The target was a cupin domain-containing protein from Pseudomonadota, possibly a single domain of it, with this sequence: MSTSKPKIACSHLADSQWERKGLRGFLEYRDLGVVEATEGRFGANVGRAFQAFKPGADAPMHYHTVGFHLTYVLKGWSRSYYEGLGEVVLRAGDCLTYEGEIPQAHLEYSEDFEVLQVTMPADFPTVPIDRK

Its site combined strands and loops, and was approached by an antibody Fv with this starting sequence: VH: DVQLQESGPSLVKPSQTLSLTCSVTGDSSRFHFWSWIRKFPGNRLEYMGYVFYNGATGYNPSLKSRISITRDTSKNQYYLDLNSVTTEDTATYYCANGVLKYWGQGTLVTVSA VL: DIVLTQSPATLSVTPGNSVSLSCRASQSIGQLLHWYQQKSHESPRLLIKFLFILESGIPSRFSGSGSGTDFTLSINSVETEDFGMYFCQQQYSPHRTFGGGTKLEIK

Folding the sequences together gives this model.
């Protein structure tokens, strides 16, 4: 006999918790309940800047071991590099989506930067790309 | 779609360098790194390493002291060099895209005196 | 290295019957597990990616399941074209590794 798990997740902003973990220490992340609802098949979060961009807030060349990645900017802007596209500035309302392991770097973002991210799978390594 | 073709010598003497070429044709613009894999007699597969379009690499730790993977983007070719080979390096060598969906047909390399 | 242990090494089956092939990882790899088929004199063919996503053109009789360290490839109603070698492969580590393989053969 198996336990039933919820297949619907509802995340209200007013009740949300923001966590300051992950590789980019100048961003904090809000969980949206997607990981639990999909049993890890998909991940989603909202990230936002909690302090102004400084040296060390950038993410040098890396890739994510994902099958799908979507970035939708909610506030402000970001400047990033994606292999195959080049340098791009995404502003509020802009969306960038890719499949697979794409070399990328995150160069800069505005103080008010806020972004929705969606991935498949939810849990994946981030691998630095050696530029030596 | 994309097509991959391995080429190089089928026989290499011990202590020499094994050098192979992967030629990529078709629409390769959506693939960002390329891998080398080998299959030993007895059907064991071993991932050897990869190279990104920009030249960055990652290698199997057991091979790191003798492997080099490089590329020539103007020719859309990717290269494997394996130094100081022994008979234990006899295998069928494949190139593939980074998610290992598209594979070359493979080339058998025998290391023998 | 993340070691993937496949069992059984050889599985004999009569066409029309269903089979399950096992892959066990030496540590948790989440859902970063892929399955390949290799027939004699052919290159490996990607069947299933990210544990459960069937690659385009692969018949629906193939499915993947499992979690963490224990994974299964299922083939419902095996057809004669399904005989060959099956390999699992992890993508959790930058150094990707393959399982030792399971040979599926006609009984």
């Amino acid at each position: 006999m198996s336990t039933s798990k919820p297949k619907i997740a509802c995340s209200h902003l007013a009740d949300s918790q923001w966590e300051r973990k992950g590789l980019r220490g100048f961003l904090e992340y809000r969980d949206l309940g997607v990981v639990e609802a999909t049993e890890g098949r998909f991940g989603a979060n909202v990230g936002r800047a909690f302090q102004a961009f400084k040296p060390g807030a950038d993410a040098p060349m890396h890739y994510h071991t994902v099958g799908f990645h979507l970035t939708y900017v909610l506030k402000g802007w970001s400047r990033s590099y994606y292999e195959g596209l080049g340098e791009v500035v995404l502003r509020a309302g802009d969306c960038l989506t890719y499949e697979g392991e794409i070399p990328q770097a995150h160069l800069e973002y505005s103080e008010d930067f806020e972004v929705l991210q969606v991935t498949m799978p939810a849990d994946f390594p981030t691998v630095p790309i050696d530029r030596k | 779609d994309v097509q991959l073709q391995e080429s190089g010598p089928s026989l290499v003497k011990p202590s020499q360098t094994l050098s192979l070429t992967c030629s990529v044709t078709g629409d390769s613009s959506r693939f960002h790194f390329w891998s080398w894999i080998r299959k030993f007699p007895g059907n064991r597969l071993e991932y050897m390493g990869y190279v990104f379009y920009n030249g960055a690499t990652g290698y199997n730790p057991s091979l790191k002291s003798r492997i080099s993977i490089t590329r020539d983007t103007s020719k859309n070719q990717y290269y494997l060099d394996l130094n100081s080979v022994t008979t234990e390096d006899t295998a069928t060598y494949y190139c593939a895209n980074g998610v290992l969906k598209y594979w070359g047909q493979g080339t058998l390399v025998t290391v023998s005196a | 290295d993340i070691v993937l242990t496949q069992s059984p090494a050889t599985l004999s089956v009569t066409p029309g019957n269903s089979v399950s092939l096992s892959c066990r990882a030496s540590q948790s790899i989440g859902q970063l597990l892929h399955w390949y088929q290799q027939k004699s004199h052919e290159s490996p063919r990607l069947l299933i990616k990210f544990l459960f996503i069937l690659e385009s053109g692969i018949p629906s009789r193939f499915s993947g399941s499992g979690s963490g360290t224990d994974f299964t490839l299922s083939i419902n109603s095996v057809e004669t074209e399904d005989f060959g070698m099956y390999f699992c492969q992890q993508q959790y580590s930058p150094h990707r590794t393959f399982g030792g393989g399971t040979k599926l053969e006609i009984k």

The starting contacts included target strand residues Y63, M120 and V127, and loops around E39, E101 and P121. Numbering is sequential along each chain. Antibody residues are marked heavy-chain or light-chain, and unmarked residues are the target's. Every structure and effect described here came from computational prediction, not measurement.

The first variant combined light-chain Q31A and Q91S, replacing glutamines that hydrogen-bonded to the E39 backbone and to E101, respectively. The predicted effect on binding was neutral, and the starting design remained the parent, the best design so far. The alanine touched P121 and the serine grazed T65. Neither hydrogen bond appeared essential.

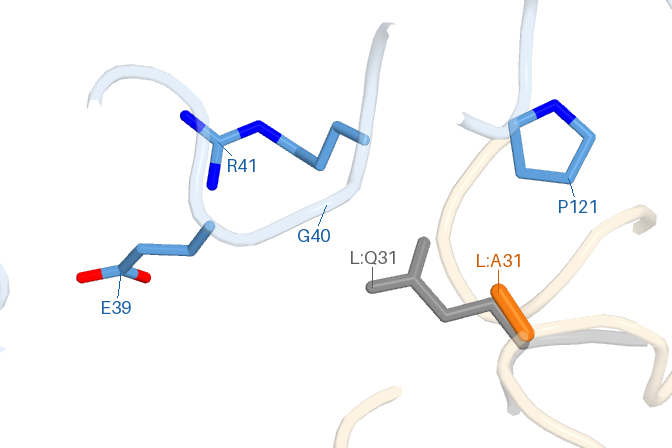
Light-chain Q31A beside E39, G40, R41 and P121, with the old side chain gray, the new one orange and target residues blue. These views use one predicted model apiece and draw its polar contacts as dashes; some don't hold up in repeat predictions, and the text doesn't count them.

Light-chain I53W and R96V replaced an isoleucine resting on M120 and an arginine salt-bridged to E101. For this variant, predicted affinity fell far below that of the parent, which was kept. The tryptophan reached F42 as well as M120, and heavy-chain Y53 met E83, but the valine made no lasting contact. Losing the charge pair probably outweighed the added packing, though the bulky tryptophan may also have hurt.

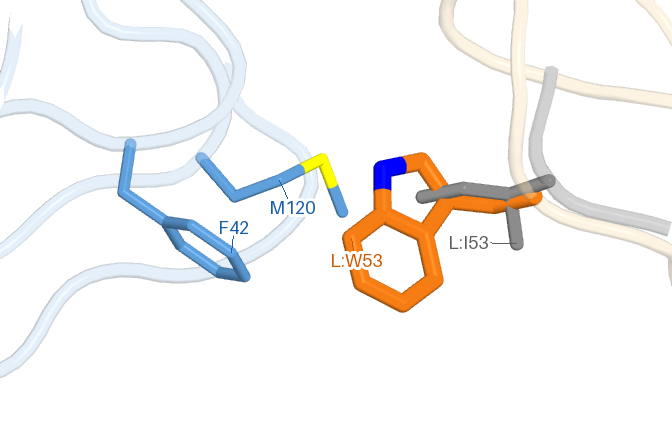
Light-chain I53W beside F42 and M120.

Heavy-chain F52Q replaced a ring touching Y63, P103 and I129, while light-chain R96P removed the arginine paired with E101. Predicted affinity after these mutations was greatly reduced, and the parent stayed. The antibody could not be placed reliably, leaving its contacts unknown. Lost hydrophobic packing, lost charge or proline's constraint on the loop could each have contributed.

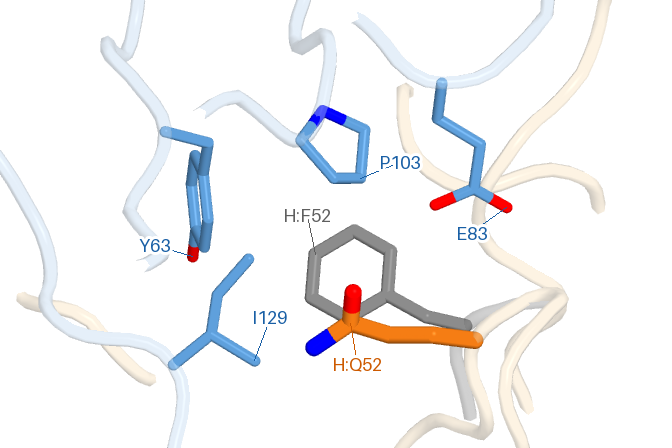
Heavy-chain F52Q, laid onto the parent's pose, beside Y63, E83, P103 and I129.

Light-chain Y92F and P94V changed residues lying against P125 and V127, respectively. The bottom line was much poorer predicted binding, and neither was kept. No dependable pose emerged to explain it. The proline may have held its loop in shape, or the tyrosine hydroxyl may have mattered.

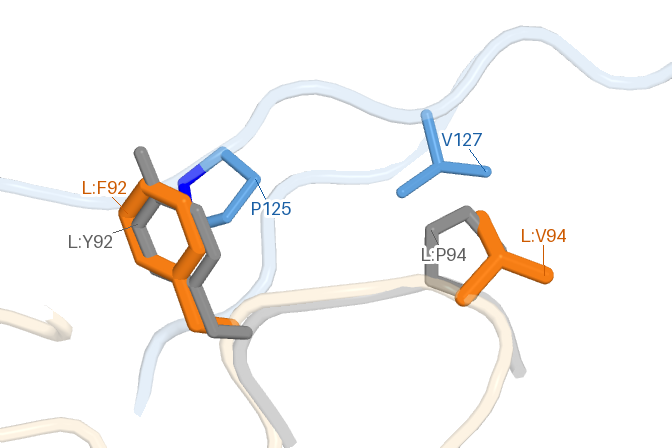
Light-chain Y92F and P94V beside P125 and V127.

Heavy-chain H32M replaced a histidine touching I102 and P103, and light-chain P94W replaced the proline on V127. The computed effect on binding was strongly negative, so the parent stood. The binding geometry was again uncertain. A second setback involving this proline suggested that it mattered, although each came with another mutation.

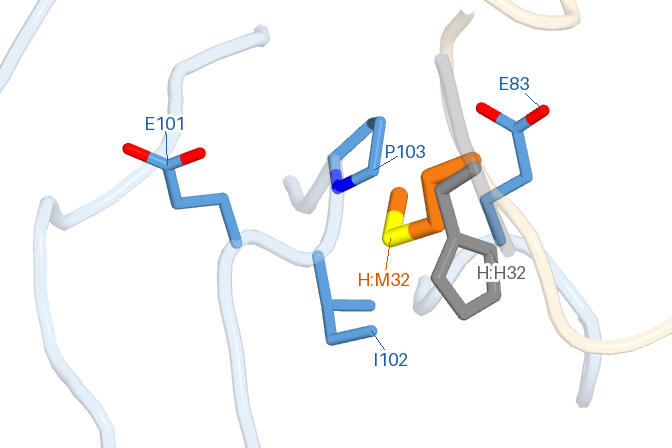
Heavy-chain H32M, laid onto the parent's pose, beside E83, E101, I102 and P103.

Heavy-chain F52L changed the ring against Y63, P103 and I129, and light-chain Y92W changed the ring on P125. For this variant, predicted affinity rose, and it became the parent. The leucine held only I129, while the tryptophan spread across D123, F124 and P125. Heavy-chain F33 gained Y63 and heavy-chain Y53 gained E83 and P103, while heavy-chain H32 lost I102. The broader indole plausibly covered its loop better, though the rearranged heavy-chain contacts may have shared the credit.

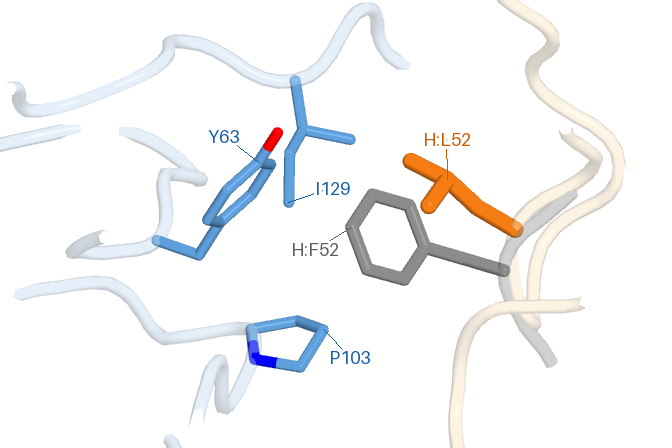
Heavy-chain F52L beside Y63, P103 and I129.

Light-chain F52L and I53V shortened side chains resting on R41 and M120, respectively. Modelled affinity after the pair was reduced, and both were dropped. Each new residue kept the same partner, so the contacts did not explain the loss. Smaller side chains may have filled this patch less snugly.

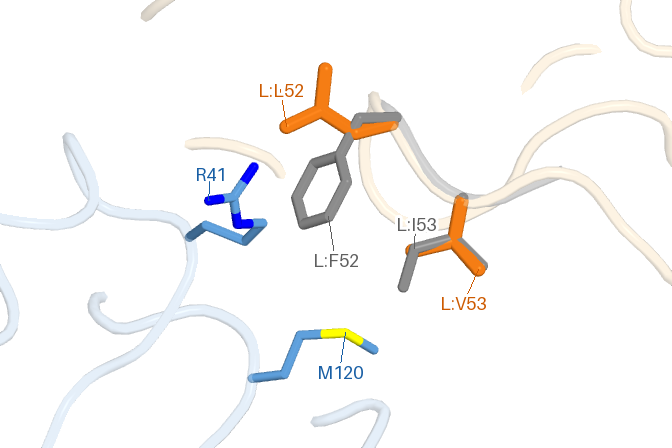
Light-chain F52L and I53V beside R41 and M120.

Heavy-chain F33V replaced a ring touching Y63 and E101, and light-chain R96Y replaced the salt-bridge partner of E101. The result was far poorer predicted binding, leaving the parent in place. No trustworthy pose was found. Two neighbours of E101 had changed at once, perhaps leaving its negative charge poorly accommodated.

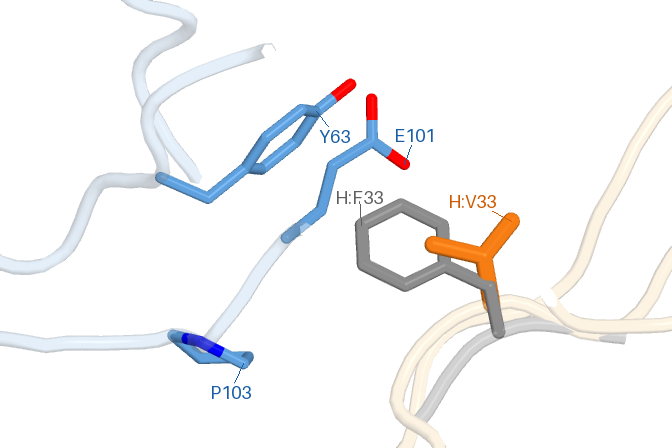
Heavy-chain F33V, laid onto the parent's pose, beside Y63, E101 and P103.

Light-chain G30A and L32V changed a glycine with no stable contact and a leucine touching T65, P121 and P125. The predicted effect on binding was positive, and both were carried forward. The alanine met D123, while the valine only brushed T65, P121, D123 and P125. Light-chain F50 gained T65, and light-chain F52 gained F42 and M120. Trimming the leucine may have let these rings settle closer, but the alanine's new contact could also have helped.

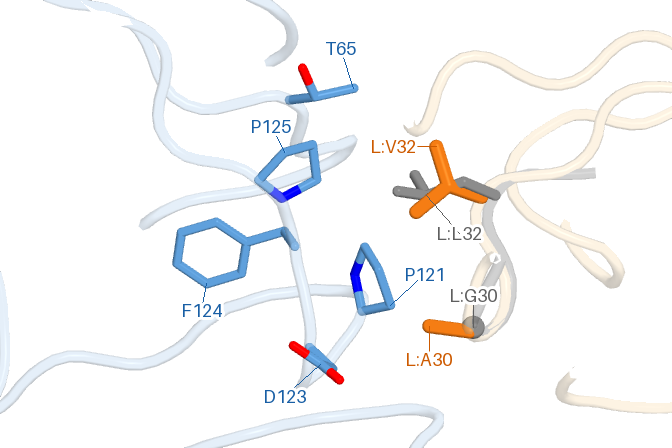
Light-chain G30A and L32V beside T65, P121, D123, F124 and P125.

Heavy-chain Y53R replaced a tyrosine against E83 and P103. Light-chain Q31M accompanied it, replacing a glutamine that touched R41 and hydrogen-bonded to the E39 backbone. Predicted affinity rose relative to the parent, and this variant took its place. The arginine formed a salt bridge with E83, heavy-chain H32 gained a hydrogen bond to the same glutamate, and the methionine lay along G40 and R41. Charge pairing was a plausible cause, though it could not be separated from the methionine's packing.

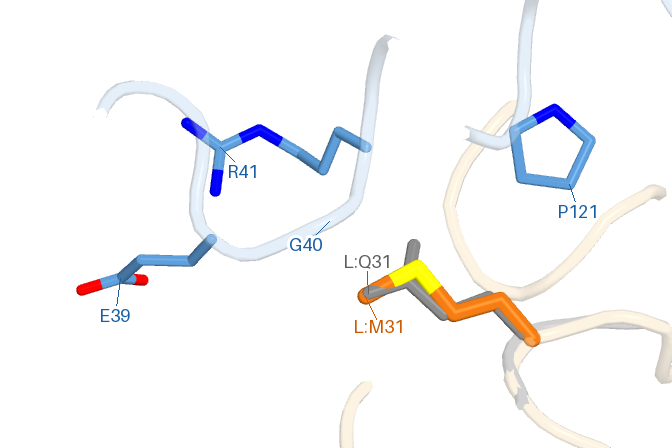
Light-chain Q31M beside E39, G40, R41 and P121.

Heavy-chain H32T replaced the histidine that bonded to E83 and touched I102 and P103, while light-chain L51V changed a residue with no regular target partner. Expected affinity afterwards was essentially unchanged, and the parent was retained. The threonine touched only P103, and the valine found no partner either. The histidine's hydrogen bond therefore seemed dispensable.

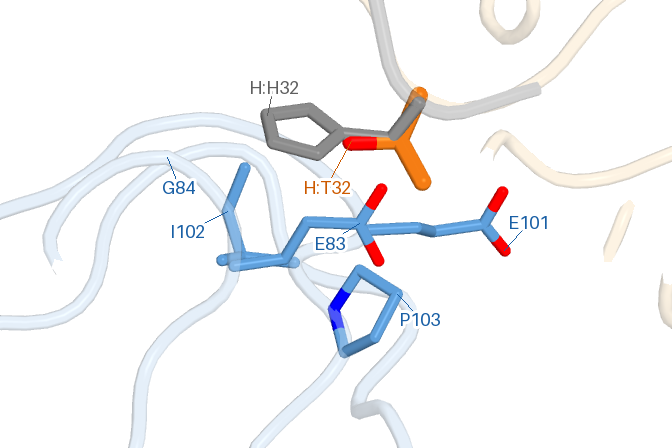
Heavy-chain H32T beside E83, G84, E101, I102 and P103.

Heavy-chain L52G removed the side chain on I129, and light-chain F50L replaced a ring spanning T65, V66, G67, M120 and P121. On balance, predicted binding was much poorer, and the variant was set aside. The glycine made no lasting contact, the new leucine reached only V66 and P121, and heavy-chain F33 traded E101 for P103. Thinner packing by both chains probably accounted for the loss.

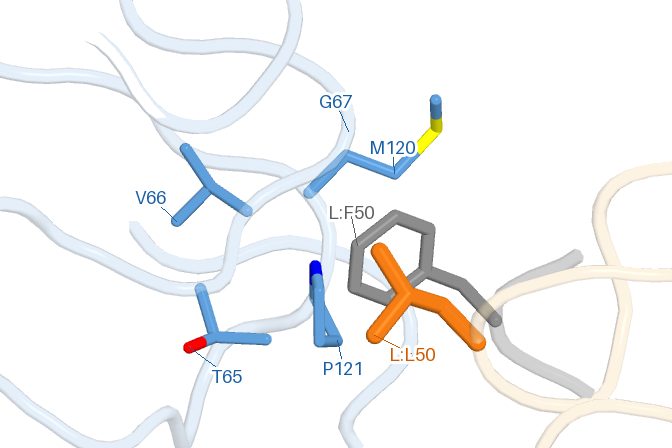
Light-chain F50L beside T65, V66, G67, M120 and P121.

Heavy-chain F33L and R53M replaced the ring on Y63 and E101 and the arginine paired with E83. The modelled effect on binding was neutral, so the parent stayed. The leucine kept Y63, the methionine touched E83 without a charge pair, and light-chain R96 gained a hydrogen bond to Y63. Either the E83 salt bridge contributed little or other changes offset its loss.

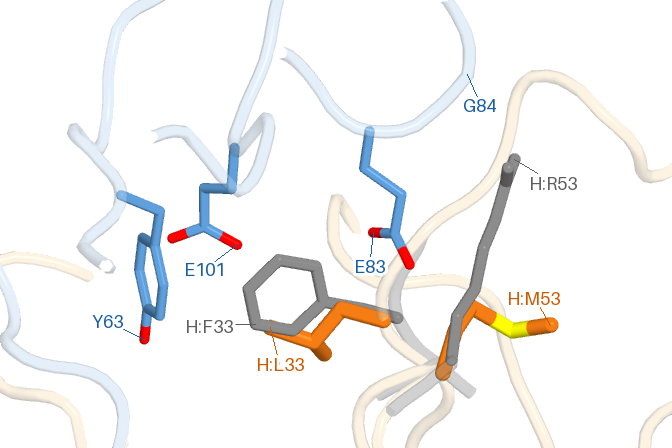
Heavy-chain F33L and R53M beside Y63, E83, G84 and E101.

Heavy-chain F33V was next paired with light-chain R96H, again changing the ring on Y63 and E101 and the arginine bridged to E101. For this variant, predicted affinity fell, and the parent was kept. The valine only grazed E101, and the new histidine had no stable partner. Heavy-chain H32 lost its E83 hydrogen bond and I102 contact, and heavy-chain R53 lost its packing against E83. Histidine, shorter and mostly uncharged, probably could not stand in for arginine, though the valine may have contributed.

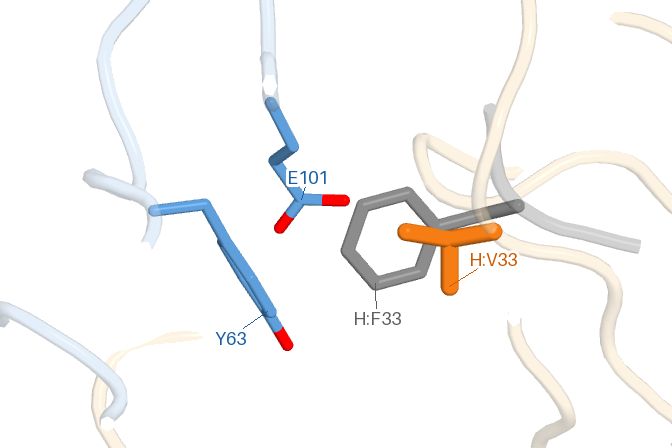
Heavy-chain F33V beside Y63 and E101.

Light-chain M31D and F50M replaced the methionine along G40 and R41 and the ring covering T65 through G67, M120 and P121. Predicted affinity after these mutations was sharply reduced, and neither was adopted. Without a reliable pose, the cause stayed uncertain. Flexible methionine may have been a poor substitute for the flat ring, or the aspartate may have been repelled by nearby E39.

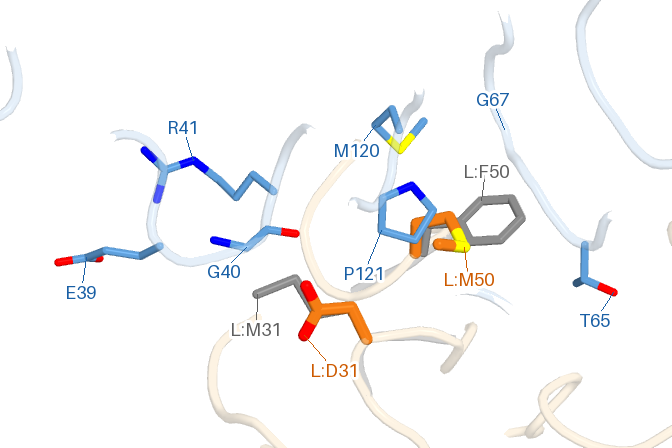
Light-chain M31D and F50M, laid onto the parent's pose, beside E39, G40, R41, T65, G67, M120 and P121.

The best design overall carried heavy-chain F52L and Y53R with light-chain G30A, Q31M, L32V and Y92W. It was predicted to bind far better than the starting design, with a confidently modelled interface. Its sequence was: VH: DVQLQESGPSLVKPSQTLSLTCSVTGDSSRFHFWSWIRKFPGNRLEYMGYVLRNGATGYNPSLKSRISITRDTSKNQYYLDLNSVTTEDTATYYCANGVLKYWGQGTLVTVSA VL: DIVLTQSPATLSVTPGNSVSLSCRASQSIAMVLHWYQQKSHESPRLLIKFLFILESGIPSRFSGSGSGTDFTLSINSVETEDFGMYFCQQQWSPHRTFGGGTKLEIK

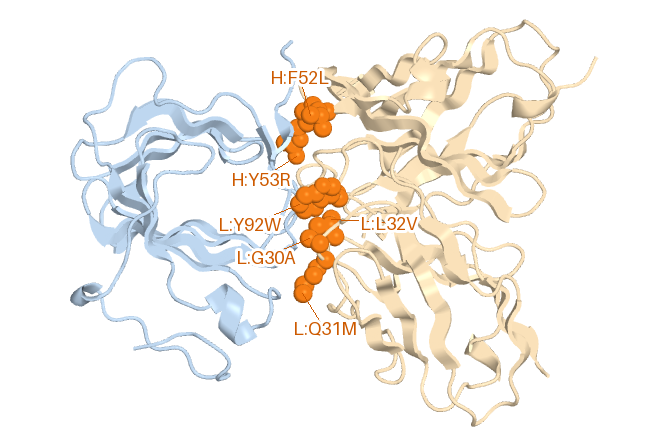
The final complex, with the target pale blue, the antibody pale orange and side chains that differ from the start as orange spheres.

Because mutations came in pairs, preferences at single positions remained inferences. The predictions most consistently favored arginine at light-chain 96 opposite E101, phenylalanine at light-chain 50 against V66, G67, M120 and P121, and proline at light-chain 94 on V127. Every variant that replaced one of these fared worse. They also favored a broad aromatic at light-chain 92 over D123 through P125, small hydrophobic residues at light-chain 30 and 32 with methionine between them, and retention of light-chain F52 and I53 near R41 and M120.

Leucine suited heavy-chain 52 against I129, and arginine suited heavy-chain 53 against E83. There was some latitude in this region, since variants carrying heavy-chain T32, or heavy-chain L33 with heavy-chain M53, held level. The changes the predictions argued against were removing the positive charge beside E101, replacing the proline on V127, shrinking the hydrophobic side chains around M120 and, less certainly, placing an acid at light-chain 31 or glycine or glutamine at heavy-chain 52.